Fitting a minibinder to an ester cyclase

A surface of exposed strands, lined with small side chains and bordered by acidic ones, poses a chemical problem: a binder must cover shallow nonpolar patches while accommodating the hydroxyls, backbone groups and charges among them. The target here is an ester cyclase from Natrialbaceae, and the binder is a helical protein of 82 residues. All structures and outcomes come from a structure prediction model, and none has been tested experimentally.

Target sequence: MSGLETEKELAEEFVLAAFEKDDRRTIRRMLTSDALVYTPNVPGPGLDVDEFESQILDAFHGAFPDLSIAVESLVSEGATVVCRFTMTGTHEGVFRGIEPSGETVLVTGVVELRLTGSGIADVWQTTDSLALLEQIAAYDHENVRGERGS

Starting binder: SEEKERKKMRELLEIFVRFIKKAAKAGDKERTLELVKEGLRFFKYKFKRNGEAAKKAARKFLEELAKDEELKEIAEKALKLL

Folding the sequences together gives this model.
Amino acid sequence: MSGLETEKELAEEFVLAAFEKDDRRTIRRMLTSDALVYTPNVPGPGLDVDEFESQILDAFHGAFPDLSIAVESLVSEGATVVCRFTMTGTHEGVFRGIEPSGETVLVTGVVELRLTGSGIADVWQTTDSLALLEQIAAYDHENVRGERGS
Amino acid sequence: SEEKERKKMRELLEIFVRFIKKAAKAGDKERTLELVKEGLRFFKYKFKRNGEAAKKAARKFLEELAKDEELKEIAEKALKLL
Repeated sequence: MSGLETEKELAEEFVLAAFEKDDRRTIRRMLTSDALVYTPNVPGPGLDVDEFESQILDAFHGAFPDLSIAVESLVSEGATVVCRFTMTGTHEGVFRGIEPSGETVLVTGVVELRLTGSGIADVWQTTDSLALLEQIAAYDHENVRGERGS
Repeated sequence: SEEKERKKMRELLEIFVRFIKKAAKAGDKERTLELVKEGLRFFKYKFKRNGEAAKKAARKFLEELAKDEELKEIAEKALKLL
């Protein structure tokens, strides 16, 4: 990796491939063969790419088939790039035991990448799970000034 | 295509408008303002390759917000800054 722009572009590409486009071929091309993904939602030493796809990406894309991402911030220092993004979608599949609610979600996510000459070697990924669950579980105030169109 | 882009923009508008109206109805002025700013950034990002497209998307977003009486003043002020 040679420039701050290139590292930031790589992080943006990875986030879009993973969380908007569901582009598994691009993700696998960008990750090193022994890359690990860390996330608060899955305890343990880190997920390999197969586990990342089956435990994180399948869950998100299965529940929110229309995910859309906007990158809010990209910060690069040394071999580390941090990307903060906004993610939106519609709850149309089961997510963490919650049946599709039809509710829209609007949450923040963060990805931190460790880059090497052969690709992305570590990913730390998190999404604001409290906000997401609150939005789809609808701590619903059926009688409160409810925006029915919301 | 151009039609697909318009449909996606309408869907995104509805999402942001929904969250903004909810915050405004709750009386949370700070949250409301932050959501308007976030929406502006979101639309500018989705159309960043074309500066005119980015401005048009932001304008459309703000015009949709201006239809709500509670949000009209904020939206109109933001439109003047474009």

The binder's first helix lies over the target's Thr88 and Thr104 to Leu106. Its second crosses the target strand from Ser68 to Glu72 and reaches Glu12 and Glu20 in a target helix. Each trial modifies the running best, initially the starting design, and is compared with it.

Trial 1 makes the binder changes Lys8Arg and Tyr45Lys. Lys8 only grazes the target's Ser68, whereas Tyr45 rests against the target's Glu12, Ala70 and Val71 and hydrogen bonds to Glu12. The result is a large predicted loss, and the model cannot place the binder reliably. Lysine could complement the nearby acids, but it probably cannot replace the ring's broad surface.

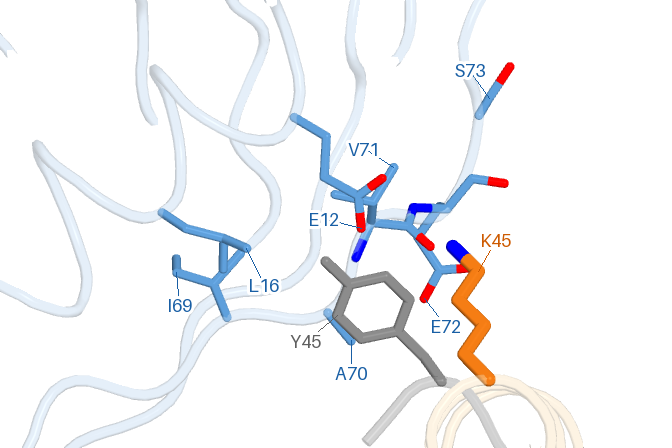
Tyr45Lys, laid onto the earlier design's pose near the target's Glu12, Ala70 and Val71, with the old side chain gray, the new one orange and target residues blue. Here and below, any dashes link polar atoms that lie close in one sampled model; only those that persist from model to model count as bonds in the text.

Trial 2 combines Leu12Asn, Arg18Lys, Tyr45Ser and Ala53Leu. Alongside Tyr45's contacts, Leu12 brushes the target's Ser68 and Thr88, Arg18 brushes its Thr104, and Ala53 has no steady partner. The variant underperforms in silico. Asn12 hydrogen bonds to the target's Thr88, Lys18 engages its Glu103 and Thr104, and Ser45 bonds to its Val71 backbone. These polar additions apparently fail to repay the packing lost at position 45 and at the neighboring Phe42.

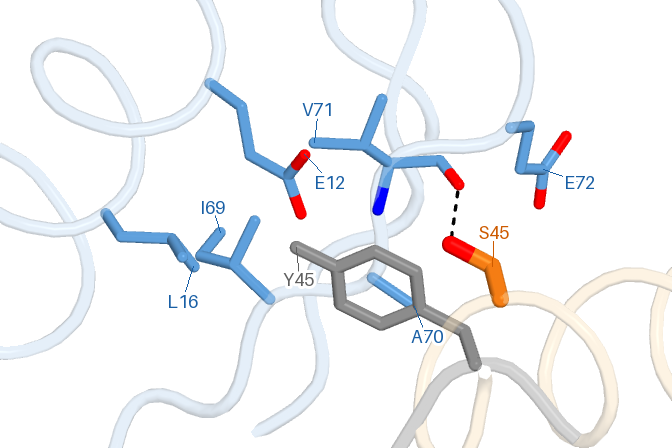
Tyr45Ser beside the target's Glu12, Ala70 and Val71.

Trial 3 introduces Ile15His, Phe19Ile, Glu38Asp and Tyr45Arg. Ile15 sits on the target's Thr88 and Thr104, and Phe19 covers its Thr104, Val105, Leu106 and Gln135. Glu38 hydrogen bonds to the target's Thr86 but lies near its like-charged Glu72. Predicted affinity decreases, and no dependable binding arrangement emerges. Disturbing the packing of both helices is a plausible cause, though no single change can be blamed.

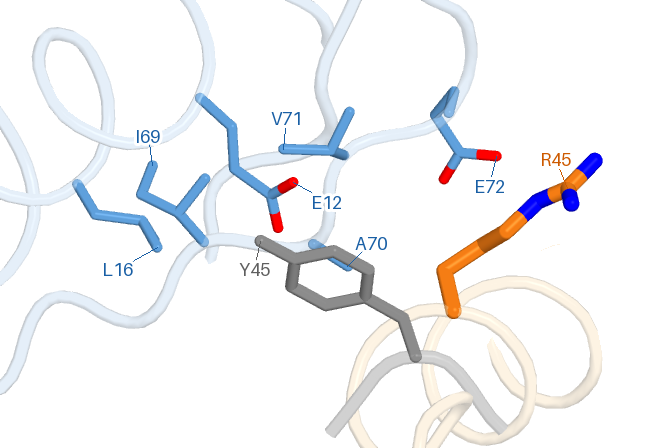
Tyr45Arg near the target's Glu12, Ala70 and Val71.

Trial 4 pairs Arg18Lys, at the light contact with the target's Thr104, with Glu38Leu, at the acid near the target's Thr86 and Glu72. The calculation favors the pair, which becomes the running best. Lys18 remains peripheral, while Leu38 settles against the target's Thr86 and Leu106. Removing a charge repulsion and adding nonpolar contact may be worth more than the lost hydrogen bond, although neither change is tested alone.

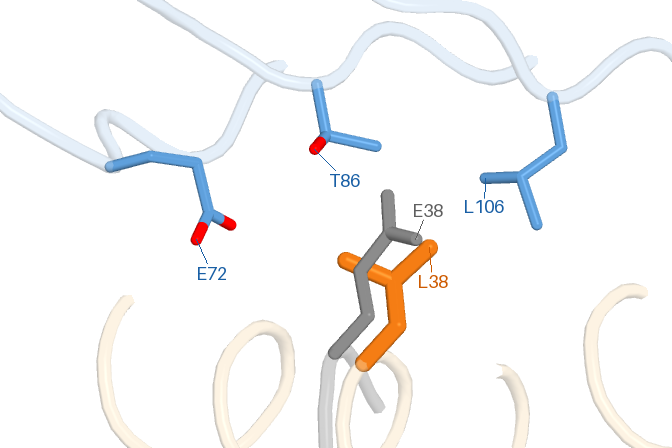
Glu38Leu with the target's Glu72, Thr86 and Leu106.

Trial 5 tries Phe16Tyr, Lys22Tyr and Leu35Asn. Phe16 leans on the target's Leu106, Leu35 skims the same residue, and Lys22 skims the target's Glu103. This set is strongly disfavored by the calculation. Tyr16 contacts the target's Thr88 as well as Leu106, Tyr22 stays marginal, and Asn35 has no lasting partner. The contacts do not explain so large a drop; added polar groups may disturb the packing between the binder's helices.

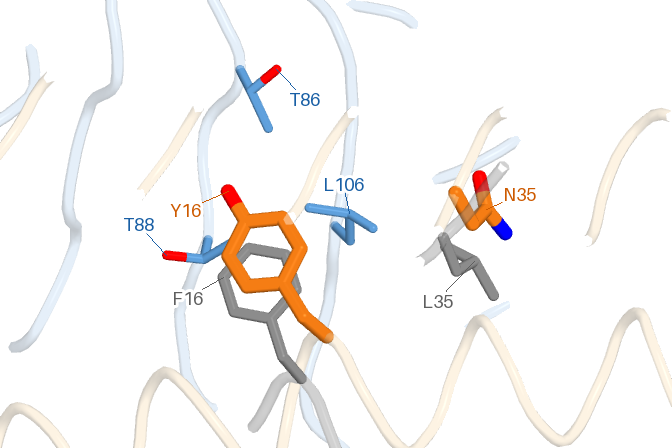
Phe16Tyr and Leu35Asn around the target's Thr86, Thr88 and Leu106.

Trial 6 makes Phe19His, Leu38Met and Tyr45Phe, altering the side chains over the target's Val105, Thr86 and Val71, respectively. Predicted affinity is essentially unchanged, and the running best stays. His19 preserves the packing and adds hydrogen bonding to the target's Thr104, while Met38 takes over leucine's contacts. Phe45 gives up the bond to the target's Glu12 but keeps the ring contacts and reaches its Leu16. The hydroxyl at position 45 thus seems dispensable here, unless the other changes compensate.

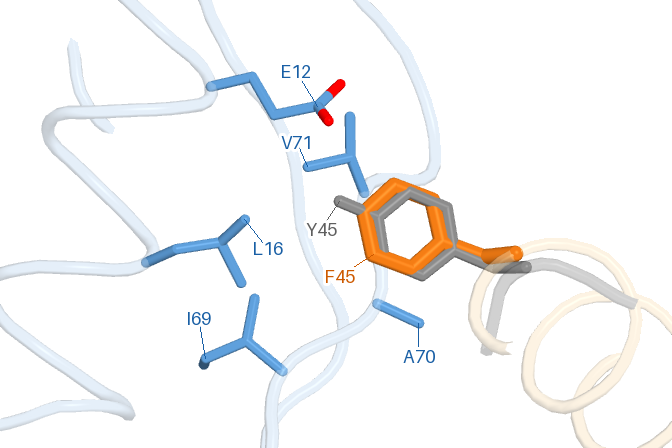
Tyr45Phe with the target's Glu12, Leu16, Ala70 and Val71.

Trial 7 combines Phe42Leu and Lys48Ile. Phe42 spans adjacent target strands, touching Ser68, Ile69, Ala70, Thr86 and Thr88, and Lys48 forms a salt bridge with the target's Glu12. The variant underperforms badly in silico, with no trustworthy placement on the target. Leucine is probably too small to cover this flat patch, and the missing salt bridge may add to the cost.

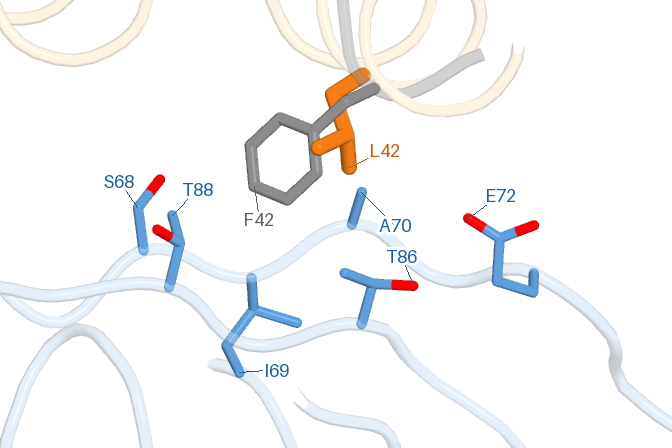
Phe42Leu, laid onto the earlier design's pose, over the target's Ser68, Ala70, Thr86 and Thr88.

Trial 8 brings together Leu12Asn and Phe19Tyr. Leu12 makes glancing contact with the target's Ser68 and Thr88, and Phe19 lies along its Thr104 to Leu106. A predicted gain follows, and both changes are carried forward. Asn12 hydrogen bonds to the target's Ser68 and Thr88. Tyr19 keeps most of the ring packing and bonds to the target's Thr104 backbone, as does Lys18, although Leu38 loosens its contacts. The likely benefit comes from satisfying polar groups while retaining aromatic cover.

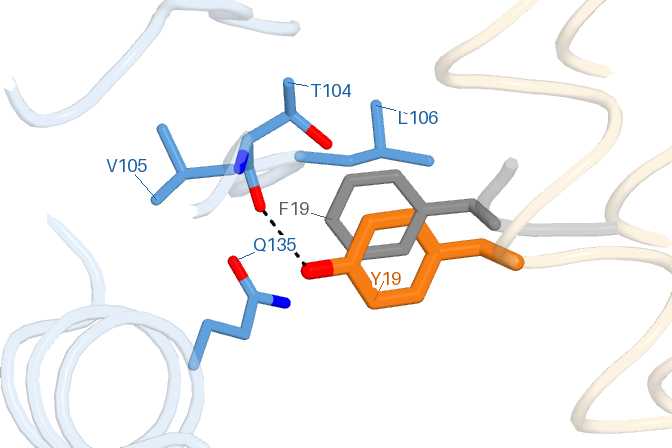
Phe19Tyr beside the target's Thr104, Val105, Leu106 and Gln135.

Trial 9 makes Glu11Lys and Tyr45Asn. Glu11 sits near the target's Asp66, another negative charge, and Tyr45 still covers the target's Ala70 and Val71. Predicted affinity decreases sharply. Lys11 forms a salt bridge with the target's Asp66 and a hydrogen bond to its Thr90, but Asn45 retains only a bond to the target's Val71 backbone. Phe42 and Lys46 also lose contacts, suggesting that the second helix sits less well without the ring.

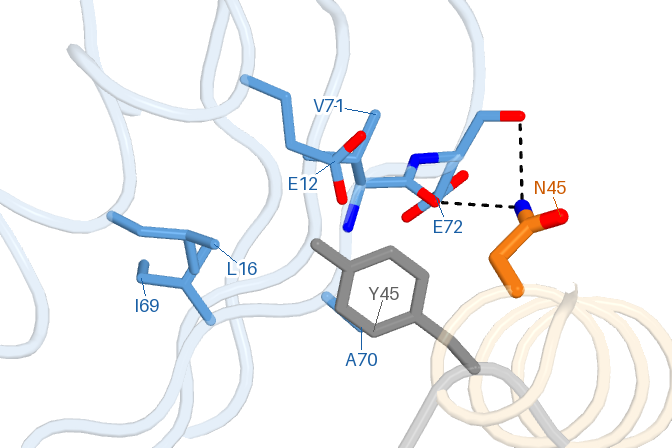
Tyr45Asn near the target's Glu12, Ala70 and Val71.

Trial 10 applies Ile15Val, Phe16Ala, Tyr19Met and Lys46Pro. The first three residues cover the target's Thr88 and Thr104 to Leu106. Lys46 forms a salt bridge with the target's Glu20 and hydrogen bonds to its Ser68 and Ile69 backbone. The calculation heavily disfavors this variant and cannot settle on a binding mode. Smaller side chains likely hollow out the interface, while proline removes lysine's polar links and may distort the helix.

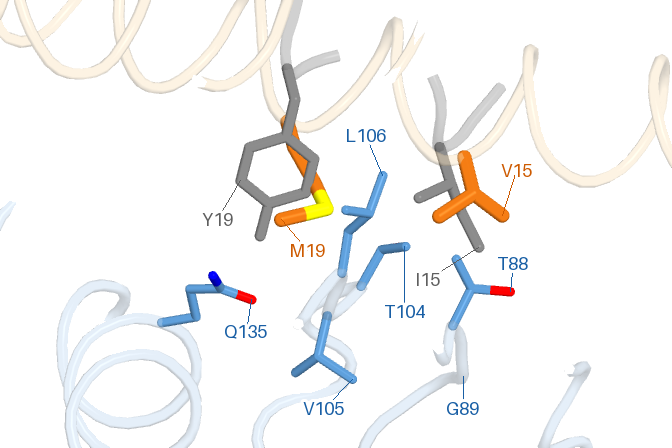
Tyr19Met and Ile15Val with the target's Thr88, Thr104, Val105 and Leu106.

Trial 11 tests Glu11Lys with Lys55Ala and Lys56Glu. Glu11 faces the target's Asp66, and the lysines, in the third helix, have no regular target contact. The variant outperforms the running best in silico and replaces it. Lys11 only grazes the target's Asp66, Thr90 and Thr104, but the binder's Lys8 now meets the target's Asp66 and Leu67 backbone, and Arg49 pairs with the target's Glu12. Relief of repulsion is a reasonable explanation, though the distant changes may contribute.

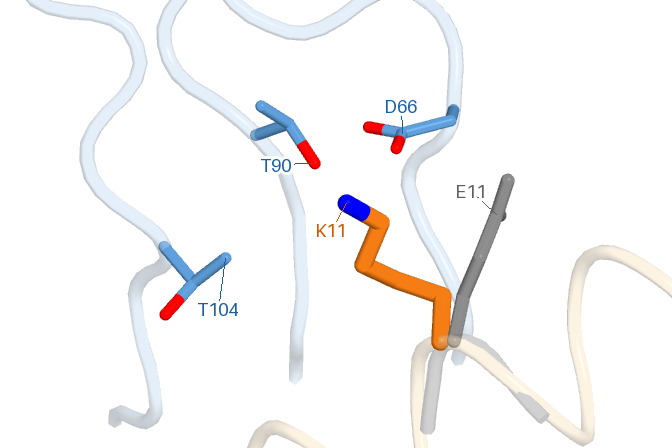
Glu11Lys near the target's Asp66, Thr90 and Thr104.

Trial 12 combines Tyr45Asn, at the ring over the target's Ala70 and Val71, with Glu69Pro, at a fourth-helix position without steady target contact. The predicted loss is large. Asn45 again bonds only to the target's Val71 backbone, and new salt bridges from Lys11 and Lys48 come as Lys8 and Arg49 lose contacts. The resemblance to trial 9 points toward the missing ring, though proline could also strain the fold.

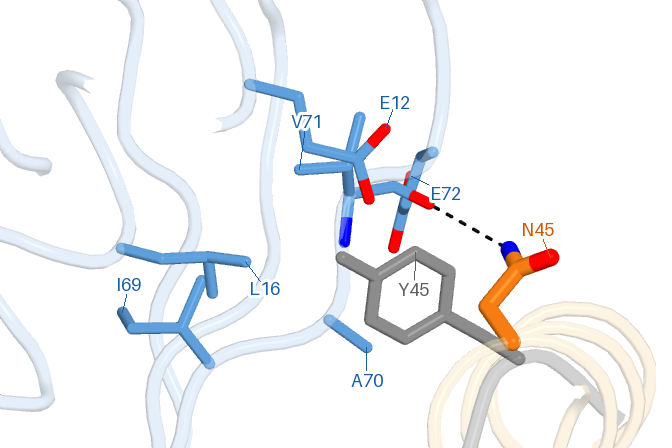
Tyr45Asn alongside the target's Glu12, Ala70 and Val71.

Trial 13 makes Arg41Gln, Tyr45Met and Lys46Ser. Arg41 pairs with the target's Glu72, Tyr45 bonds to its Glu12, and Lys46 links its Glu20, Ser68 and Ile69. In silico, the variant underperforms by a wide margin. Gln41 hardly reaches the target's Glu72, Met45 rests only on its Val71, and Ser46 has no stable partner. The second helix probably suffers from losing both charge complementarity and surface coverage.

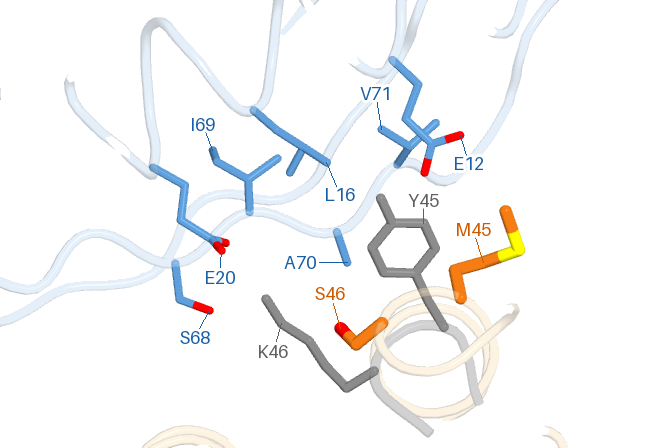
Tyr45Met and Lys46Ser with the target's Glu12, Glu20, Ser68 and Val71.

Trial 14 joins Glu14Lys, Tyr45Ser and Glu69Pro. Of the original residues, only Tyr45 consistently touches the target, at Glu12, Ala70 and Val71. Predicted affinity decreases steeply. Ser45 just skims the target's Ala70 and Val71, and the other new residues make no lasting contact. Serine seems too short for this surface, with proline again a possible second burden.

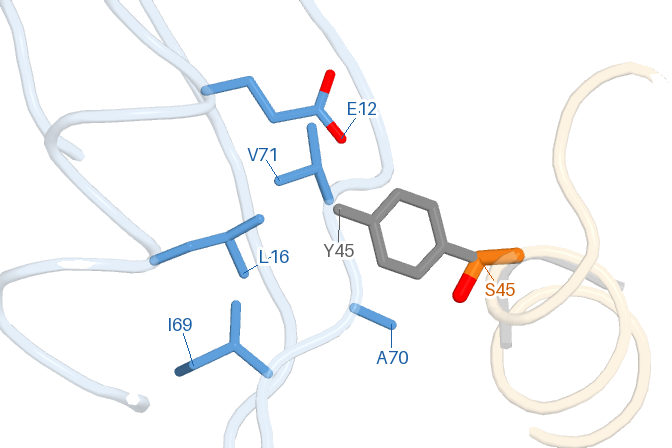
Tyr45Ser facing the target's Glu12, Ala70 and Val71.

Trial 15 introduces Ala26Gln, Phe47Tyr, Ala57Gly and Lys77Glu, all at positions without steady target contact. The set is favored by the calculation and becomes the running best. None of the new residues engages the target consistently either. Lys18 regains a bond to the target's Thr104 backbone that was lost in trial 11, and Arg49 no longer lies near the target's like-charged Lys21. The effect appears indirect, and its source is unclear.

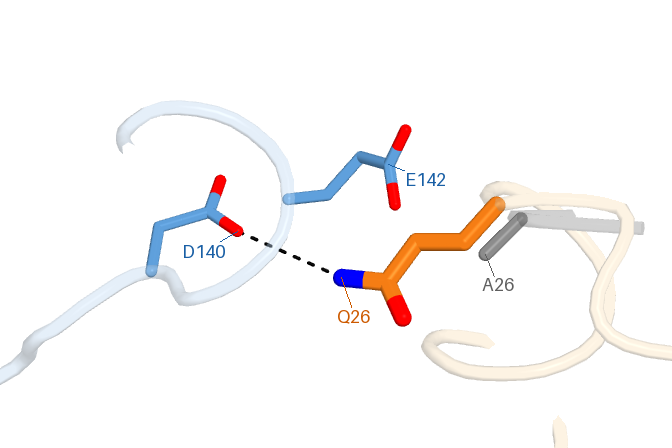
Ala26Gln with the target's Asp140 and Glu142.

Trial 16 pairs Leu38Arg with Phe42Leu. Leu38 now only brushes the target's Glu72, Thr86 and Leu106, while Phe42 covers its Ala70, Thr86 and Thr88. The outcome is a predicted loss. Arg38 lies against the target's Thr86 and Leu106 and hydrogen bonds to its Thr86, Thr108 and Val107 backbone, but Leu42 holds only the target's Ala70. As in trial 7, reduced coverage at position 42 is a likely cause, though burying arginine may also be costly.

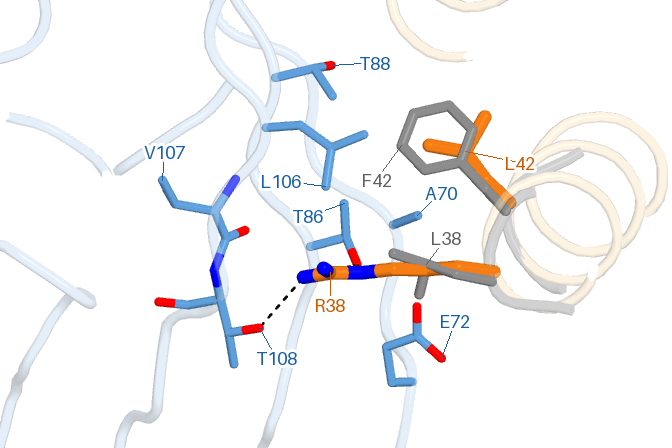
Leu38Arg and Phe42Leu over the target's Ala70, Thr86, Thr88, Leu106 and Thr108.

Trial 17 makes Lys18Arg, Tyr19Phe and Tyr45Phe. Lys18 engages the target's Glu103 and Thr104, Tyr19 bonds to its Thr104 backbone, and Tyr45 bonds to its Glu12. The calculation strongly disfavors the combination. Arg18 keeps only a faint contact with the target's Thr104, Phe19 packs without a hydrogen bond, and Phe45 shifts onto the target's Glu72. Since Phe45 is tolerated in trial 6, the cause may be the loss of polar anchors on both helices together.

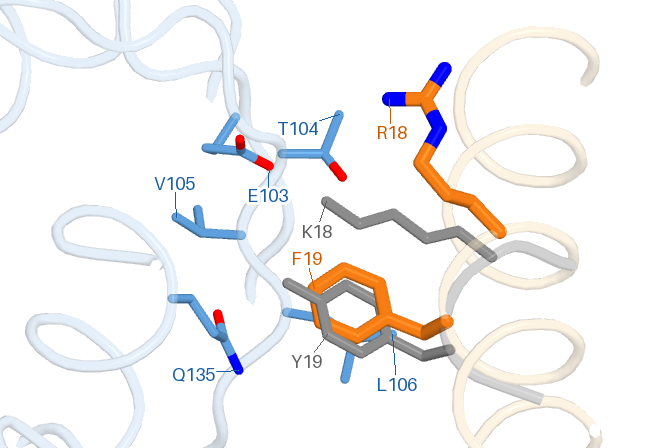
Tyr19Phe and Lys18Arg beside the target's Glu103, Thr104, Val105 and Leu106.

The best design overall is that of trial 15, which also carries the changes from trials 4, 8 and 11. It far outperforms the starting design in silico, and its modelled interface is confident.

Final binder: SEEKERKKMRKNLEIFVKYIKKAAKQGDKERTLELVKLGLRFFKYKYKRNGEAAAEGARKFLEELAKDEELKEIAEEALKLL

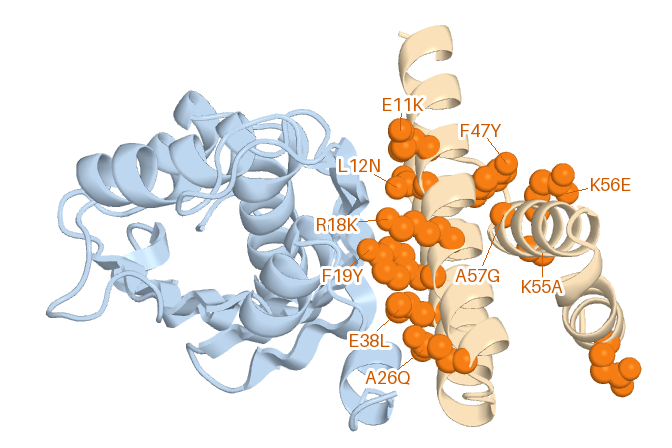
The final complex, with the target pale blue, the binder pale orange and side chains that differ from the start as orange spheres.

For this target, the predictions favor broad rings on the shallow strand surface: binder Phe42 over the target's Ala70, Thr86 and Thr88, Tyr45 over its Ala70 and Val71, and Tyr19 over its Val105 and Leu106. The binder's nonpolar Ile15 and Phe16 fill in alongside. Around this packing, the favored designs supply polar partners, with Asn12 for the target's Ser68 and Thr88, and Lys18 and the Tyr19 hydroxyl for its Thr104. Basic side chains at binder position 18, position 41, and positions 46 and 49 meet the target's Glu103, Glu72 and Glu20, respectively.

Because the changes come in groups, individual preferences remain inferences. The calculations argue against acids at binder positions 11 and 38, which face the target's Asp66 and Glu72, and against stripping polar anchors from both helices at once. Most consistently, they disfavor giving up the rings at binder positions 42 and 45, even when the variant gains hydrogen bonds or salt bridges.